Researcher: What is the starting design, and how does it sit on the target?

The target is a DUF433 domain-containing protein from Alphaproteobacteria, possibly just one domain of it: MHAGPPTVADLRKVGRIKSQEIVAAIDFYLRDPTAGPYRFASGHRLDVAAIVASAISLEQVAHRSGPQENAFRIALATAVMAACPTPP

The binder is a nanobody: EVKLVESGGGLVQPGGSLRLSCAASGSIDDLVAIGWYRQTPGKQRDLVADIILLELKSYGDSVKGRFTISRDNTKNTVYLQMNSLKPEDTAVYYCYGLDVDSRYYWGQGTQVTVSS

Predicted structure:
Amino acid sequence: MHAGPPTVADLRKVGRIKSQEIVAAIDFYLRDPTAGPYRFASGHRLDVAAIVASAISLEQVAHRSGPQENAFRIALATAVMAACPTPP
Amino acid sequence: EVKLVESGGGLVQPGGSLRLSCAASGSIDDLVAIGWYRQTPGKQRDLVADIILLELKSYGDSVKGRFTISRDNTKNTVYLQMNSLKPEDTAVYYCYGLDVDSRYYWGQGTQVTVSS
Repeated sequence: MHAGPPTVADLRKVGRIKSQEIVAAIDFYLRDPTAGPYRFASGHRLDVAAIVASAISLEQVAHRSGPQENAFRIALATAVMAACPTPP
Repeated sequence: EVKLVESGGGLVQPGGSLRLSCAASGSIDDLVAIGWYRQTPGKQRDLVADIILLELKSYGDSVKGRFTISRDNTKNTVYLQMNSLKPEDTAVYYCYGLDVDSRYYWGQGTQVTVSS
């Protein structure tokens, strides 16, 4: 059976990406959703805006800074953990 | 599979402090989020505090500045330090966890009562 490319969660489990870097990627997106991909110390790259566009509903994005901000952050973290970053 | 066990609840006077503990049977490093909700009778559970990816802390509006969430990496445990307690903080406090497969885990809850 083929394993797919590693996810952010896979890379964290084996120590290639740290949790602090994942939070930094999320914060990078939140500060400027139009910025380009985030680069991890390992050289992997992740386009958080593309993840949001493909995996998070427009209703959830509308809540990113309102009373539902925590729910948006959890949805974003879950989607980021499941995403496959571009290898170096 | 993660099991969560809360402790530290009890009766305290207004203005007092309590520290809740949530001990996990599995590694909390594998969770997307871990934290605390509370529930009063007849109401939905409200977020108290959580930590996303063991780094990003969030607090409910009514507890900001009074409550602090933290963790101890060596004990696989999350804590909620509750200061300046008010009667309105009276509730059952539940530890929760969320894994990468979007599964939620809940403890059985611990009662906190703030009363003279």

Modeller: All structures and outcomes here are computed by structure prediction, and none is measured. Numbering runs sequentially along each chain, without an antibody scheme.

The nanobody leans mostly on CDR2. Its L53 lies against the target's I22, V23, A77 and M81, with I52 on I74, L56 on V23, and E55 along S19, Q20 and V23. Binder D50 and S58 hydrogen-bond to target N70, and E55 to Q20. From CDR1, V32 covers the target's A77 and T78, and D29 makes a backbone hydrogen bond to R12. CDR3 places V100 on target M81.

Researcher: The first round changes D to T at position 30 and L to F at position 53. What happens?

Modeller: It ranks far lower, with no reliable placement on the target. Binder D30, in CDR1, only grazed the target's R12 and K13, while L53 filled a hydrophobic patch. A ring may crowd that patch, though the pair doesn't separate the two effects.

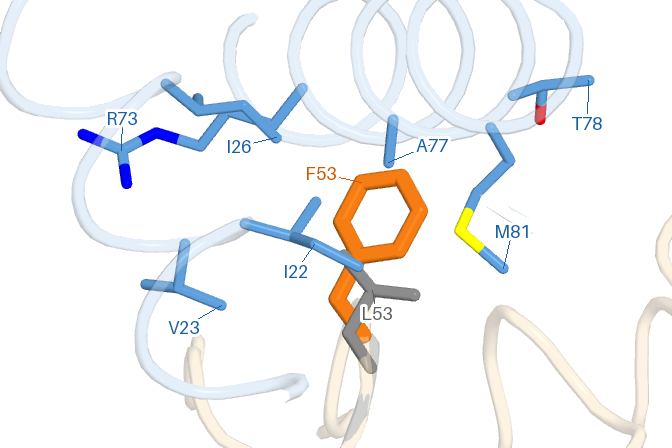
L to F at binder position 53, overlaid on the earlier pose near target I22, V23, A77 and M81, with the old side chain gray, the new orange and target residues blue. In every panel, a dashed line is a polar contact in that particular model; the text counts only contacts that most of the models share.

Researcher: What about S to R at position 58 and Y to H at position 104?

Modeller: That ranks lower, and the pose is uncertain. CDR3's Y104 hardly met target I74, but S58 bonded to target N70, where a long arginine may fit poorly. The starting design stays.

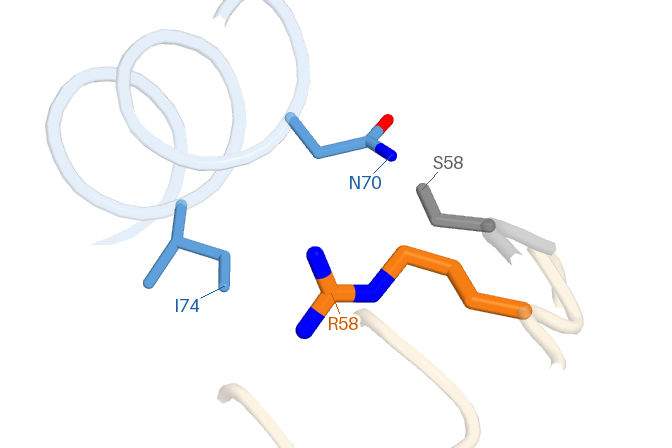
S to R at binder position 58, near target N70 and I74.

Researcher: And L to W at position 56, with D to R at position 101?

Modeller: This ranks higher and becomes the best design so far. Where leucine reached only the target's V23, the broad tryptophan ring also covers I26 and R73. Position 101, in CDR3, makes no lasting contact either way, so tryptophan is the likelier cause, although the charge reversal could contribute.

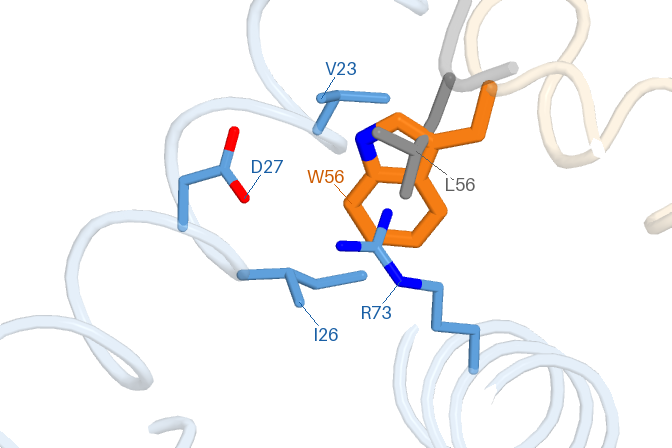
L to W at binder position 56, near target V23, I26, D27 and R73.

Researcher: How does E to Q at position 55 do?

Modeller: It ranks about level and isn't kept. Glutamine stays against the target's Q20 and V23 but leaves S19. The negative charge seems dispensable here.

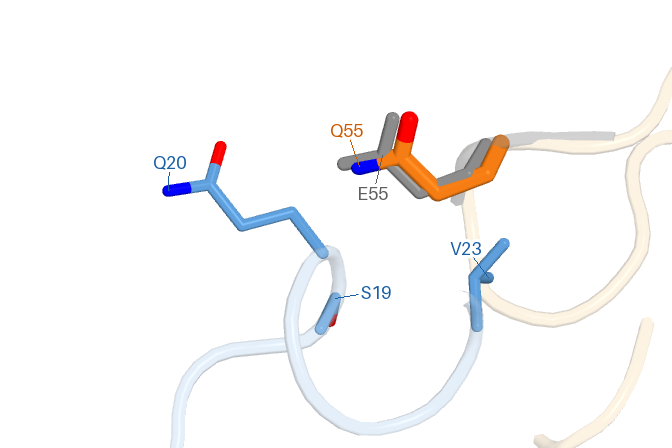
E to Q at binder position 55, near target S19, Q20 and V23.

Researcher: What does L to F at position 53 do alone?

Modeller: The design ranks far lower and has no dependable pose. This substitution is therefore damaging by itself, probably because a rigid ring cannot take leucine's place among the target's I22, V23, A77 and M81.

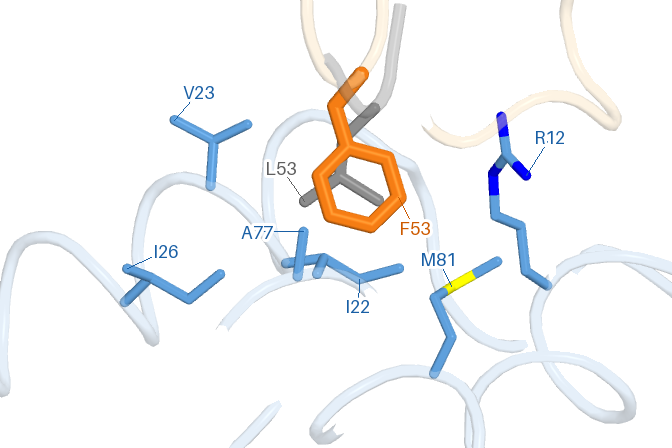
L to F at binder position 53, near target I22, V23, A77 and M81.

Researcher: And L to Y at position 53, with L to F at position 54?

Modeller: Far lower again, with no settled placement. CDR2's L54 only brushed the target's R12 and S19. Tyrosine at 53 plausibly shares phenylalanine's problem, though the second ring may add to it.

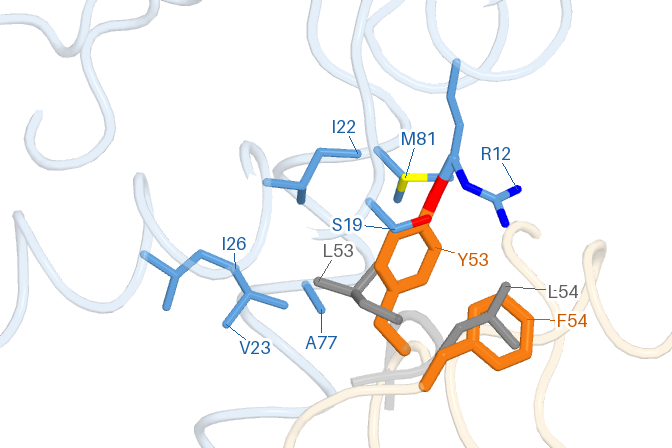
L to Y at binder position 53 and L to F at 54, near target R12, S19, V23 and M81.

Researcher: Suppose we take L to D at position 31 and L to S at position 53?

Modeller: It ranks lower, and the nanobody sits differently. In CDR1, position 31 loses a backbone hydrogen bond to target R12 and just skims I74. Serine 53 bonds to target T78 instead, and is presumably too small and polar to replace leucine on the hydrophobic patch.

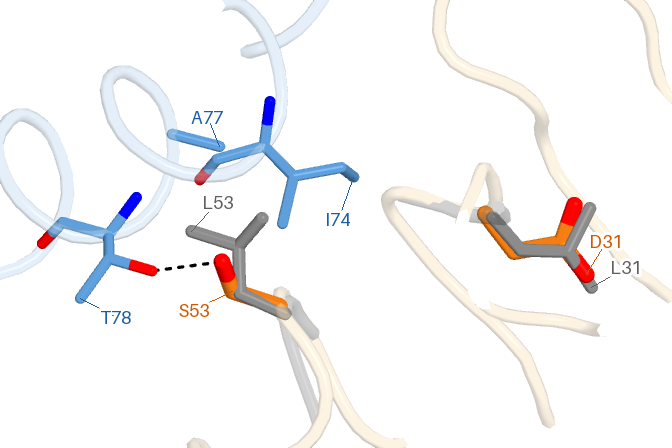
L to S at binder position 53 and L to D at 31, near target I74, A77 and T78, with the old binder overlaid on the new pose.

Researcher: The next round has E to R at position 55 and V to E at position 100.

Modeller: The pair ranks higher, giving a new best design so far. Valine touched only the target's M81, whereas the longer glutamate also reaches A9 and A82. Arginine 55 keeps just V23. Binder D30 switches its salt bridge from target K13 to R12, I52 gains R73, S58 settles against N70, and L53 leaves V23. With so much shifting, neither substitution can take sole credit.

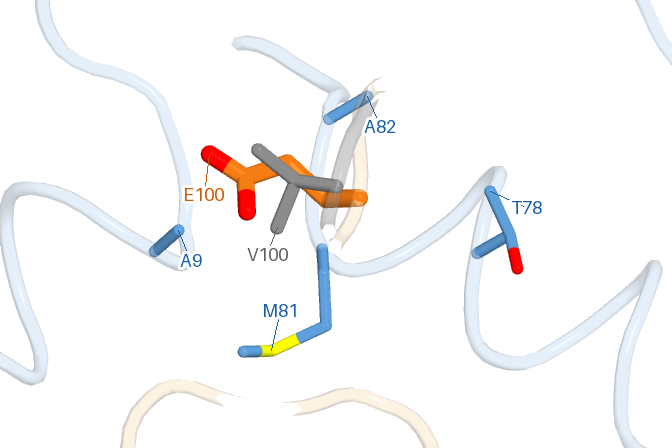
V to E at binder position 100, near target A9, T78, M81 and A82.

Researcher: What comes of A to V at position 33?

Modeller: The ranking is essentially unchanged, so alanine stays. Valine lets this CDR1 position reach target I74, which alanine didn't consistently do, but the contact brings no clear benefit in this design.

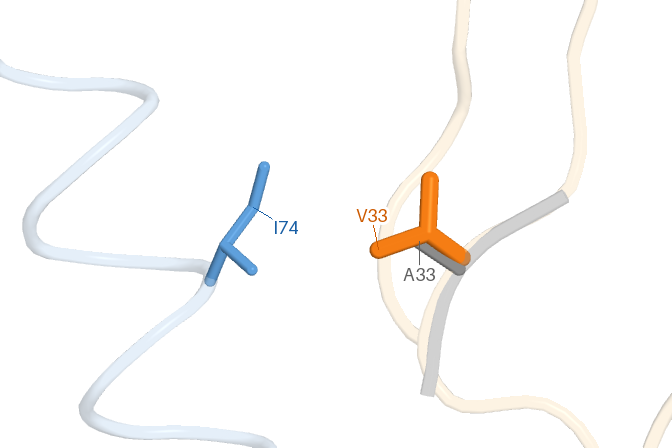
A to V at binder position 33, near target I74.

Researcher: And I to Q at position 52, with L to V at position 98?

Modeller: Those rank far lower. Glutamine keeps the target's R73 and bonds to N70 but gives up I74, which valine 98 in CDR3 now meets more closely than leucine did. Binder S58 loses its bond to N70, and E100 loses A9 and A82. A polar side chain may be a poor trade beside hydrophobic I74.

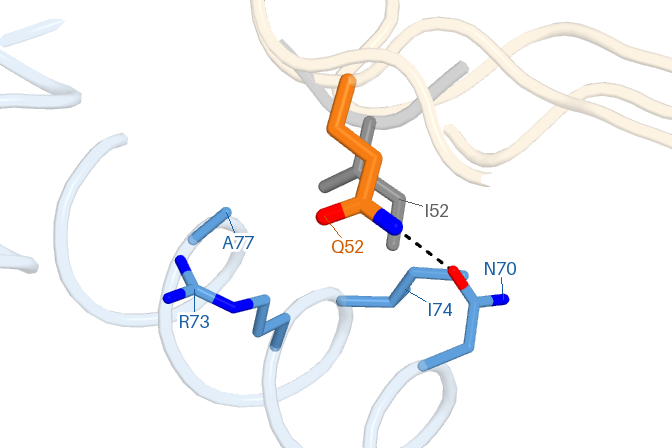
I to Q at binder position 52, near target N70, R73, I74 and A77.

Researcher: How about S to K at position 102 and Y to H at position 104?

Modeller: This ranks higher and is carried forward as the best design so far. In CDR3, lysine lies against target T78, which serine scarcely reached, while neither residue at 104 holds a contact. Binder S58 loses its hydrogen bond to N70. Lysine's longer chain may explain the gain, but it isn't tested alone.

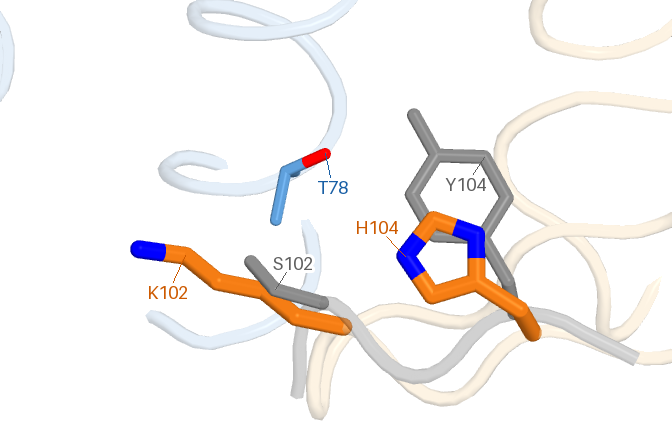
S to K at binder position 102 and Y to H at 104, with target T78.

Researcher: What follows from R to G at position 55 and E to P at position 100?

Modeller: A far lower ranking. Glycine has no side chain to offer the target's V23, and proline keeps A9 and M81 but misses A82. Binder I52 also leaves R73. Both substitutions change backbone flexibility, which may disturb their loops.

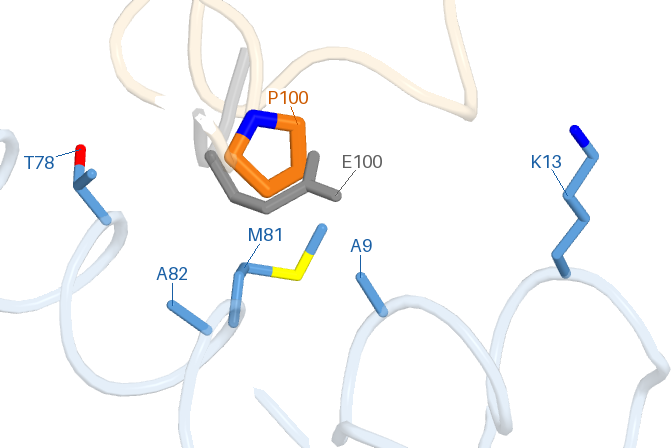
E to P at binder position 100, near target A9, M81 and A82.

Researcher: And I to Y at position 52, with L to I at position 53?

Modeller: That also ranks far lower. Tyrosine trades the target's R73 for N70, isoleucine trades M81 for V23, and binder D50 loses its bond to N70. Both remain largely hydrophobic, which suggests that shape matters here too.

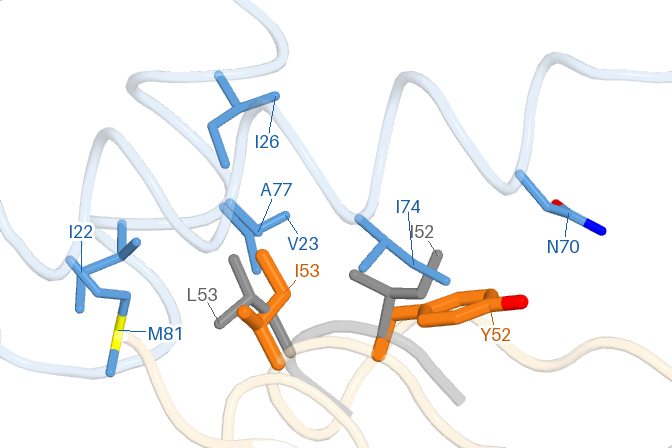
I to Y at binder position 52 and L to I at 53, near target V23, N70, I74 and M81.

Researcher: What about W to S at position 56 and E to V at position 100?

Modeller: The result ranks far lower. Serine loses the target's I26 and only grazes V23 and R73, while valine retreats to M81 alone. Binder V32 loses M81 too. Shortening both side chains probably sacrifices more coverage than the contacts gained by A33 and L53 restore.

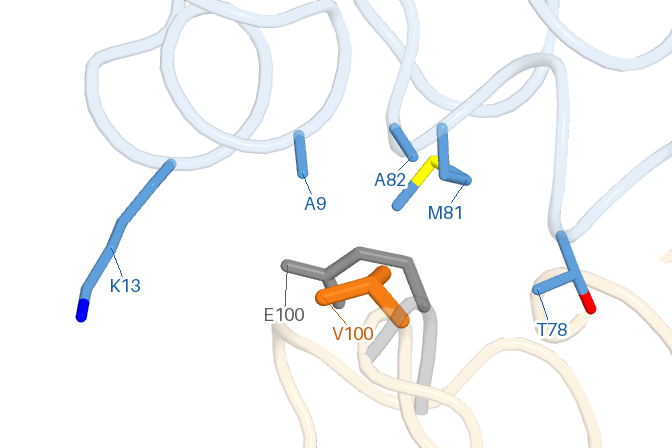
E to V at binder position 100, near target A9, M81 and A82.

Researcher: Next is V to N at position 32, with D to Q at position 50.

Modeller: It ranks far lower and can't be placed with confidence. Binder V32 rested on the target's A77, T78 and M81, a mostly nonpolar surface unlikely to suit asparagine. Glutamine may also disrupt the bond D50 made to N70. Either could be responsible.

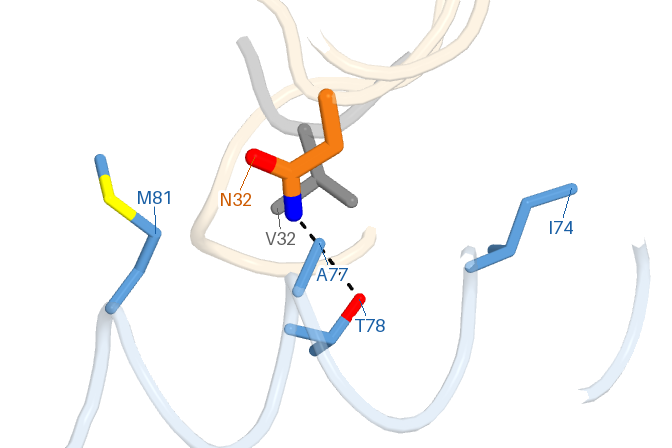
V to N at binder position 32, near target A77, T78 and M81.

Researcher: And V to L at position 32 by itself?

Modeller: This too ranks far lower. Leucine gains the target's I74 but loses M81. Binder L53 also leaves M81, E100 leaves A82, and the salt bridge from D30 to R12 breaks. The extra carbon seems to shift the whole fit.

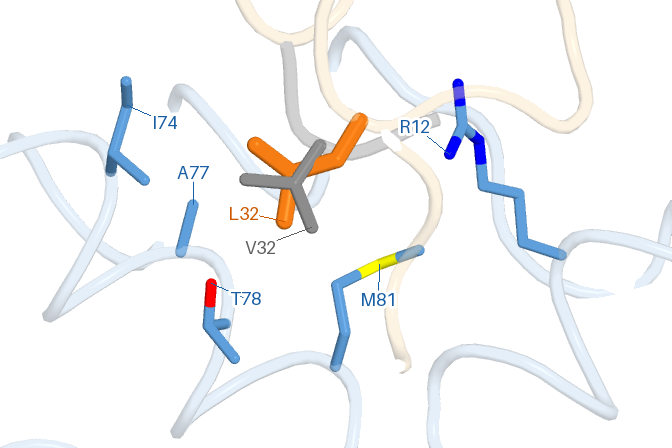
V to L at binder position 32, near target R12, I74, A77, T78 and M81.

Researcher: How does A to V at position 33 fare on the present design?

Modeller: Now it ranks higher and becomes the best design so far. Valine again adds a hydrophobic contact with target I74, while binder D29 loses its backbone bond to R12. The binder has acquired K102 and H104 since the earlier attempt, but the contacts don't show why that matters.

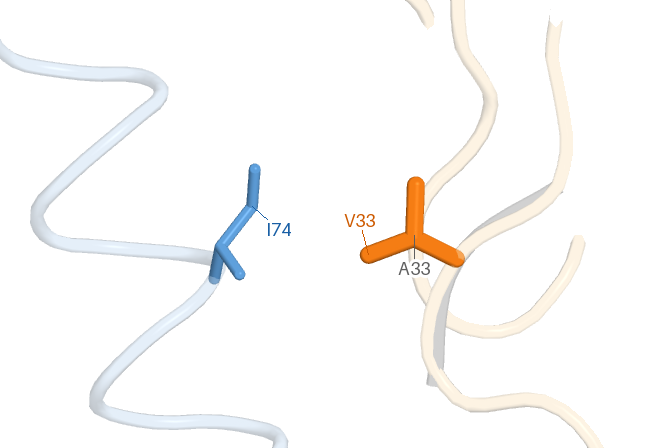
A to V at binder position 33, beside target I74.

Researcher: And V to Y at position 33, with R to M at position 55?

Modeller: Together they rank far lower. Tyrosine still meets the target's I74, and methionine adds S19 and Q20 to V23, though binder S58 leaves N70. The contacts don't explain so large a drop; tyrosine's bulk is one possibility.

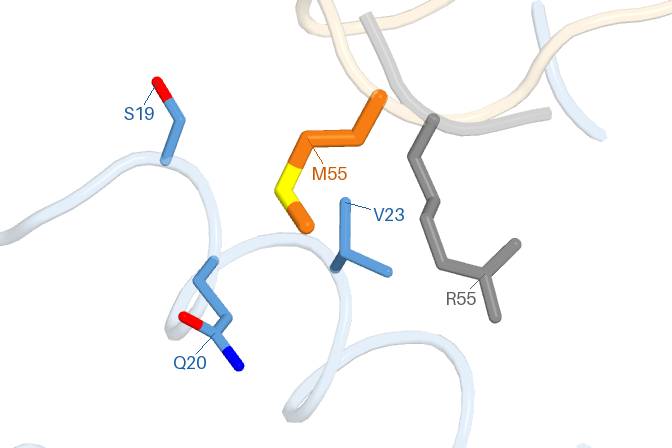
R to M at binder position 55, near target S19, Q20 and V23.

Researcher: What does L to K at position 53 give?

Modeller: It ranks far lower, without a trustworthy pose. Lysine would bring a charge to where leucine met the target's A77 and M81, and burying it there is probably costly.

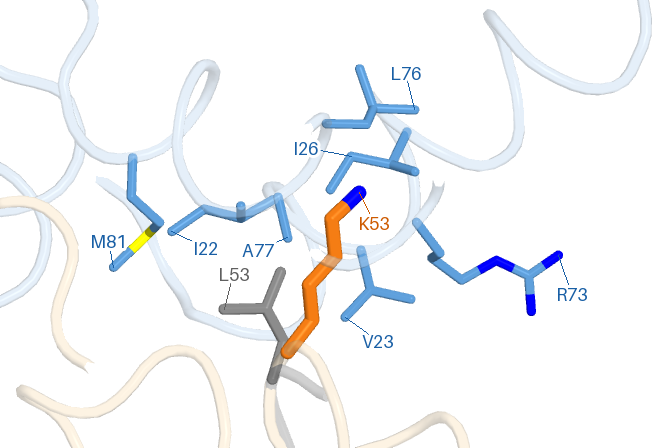
L to K at binder position 53, overlaid on the earlier pose near target V23, A77 and M81.

Researcher: Which design is best overall?

Modeller: The one carrying V33, R55, W56, E100, R101, K102 and H104. It ranks far higher than the start, and its predicted interface is confident.

Its sequence is: EVKLVESGGGLVQPGGSLRLSCAASGSIDDLVVIGWYRQTPGKQRDLVADIILLRWKSYGDSVKGRFTISRDNTKNTVYLQMNSLKPEDTAVYYCYGLDERKRHYWGQGTQVTVSS

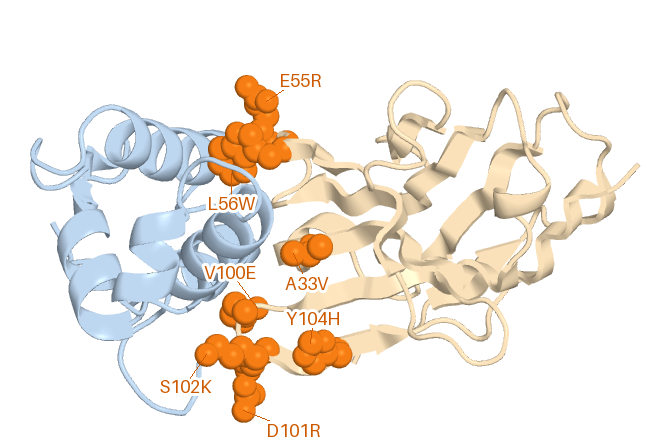
The final complex, with the target pale blue, the binder pale orange and side chains that differ from the start as orange spheres.

Researcher: So what does this target want from a binder?

Modeller: The predictions favor closely fitted hydrophobic side chains on its helices. Binder L53 and V32 cover the target's A77 and M81, and every variant altering either ranks lower. I52, and V33 in the later design, suit target I74, while the broad W56 spans V23, I26 and R73.

Around that core, they favor binder D30 pairing with target R12, D50 bonding to N70, and a small S58 alongside. Long side chains provide reach: R55 to target V23, E100 to A9, M81 and A82, and K102 to T78, though each arrives with another substitution.

They disfavor rings, charge or small polar residues at binder position 53 and even slightly more bulk at 32. On evidence from paired substitutions, they also disfavor replacing I52, putting a ring at 33, or shortening 55, 56 and 100.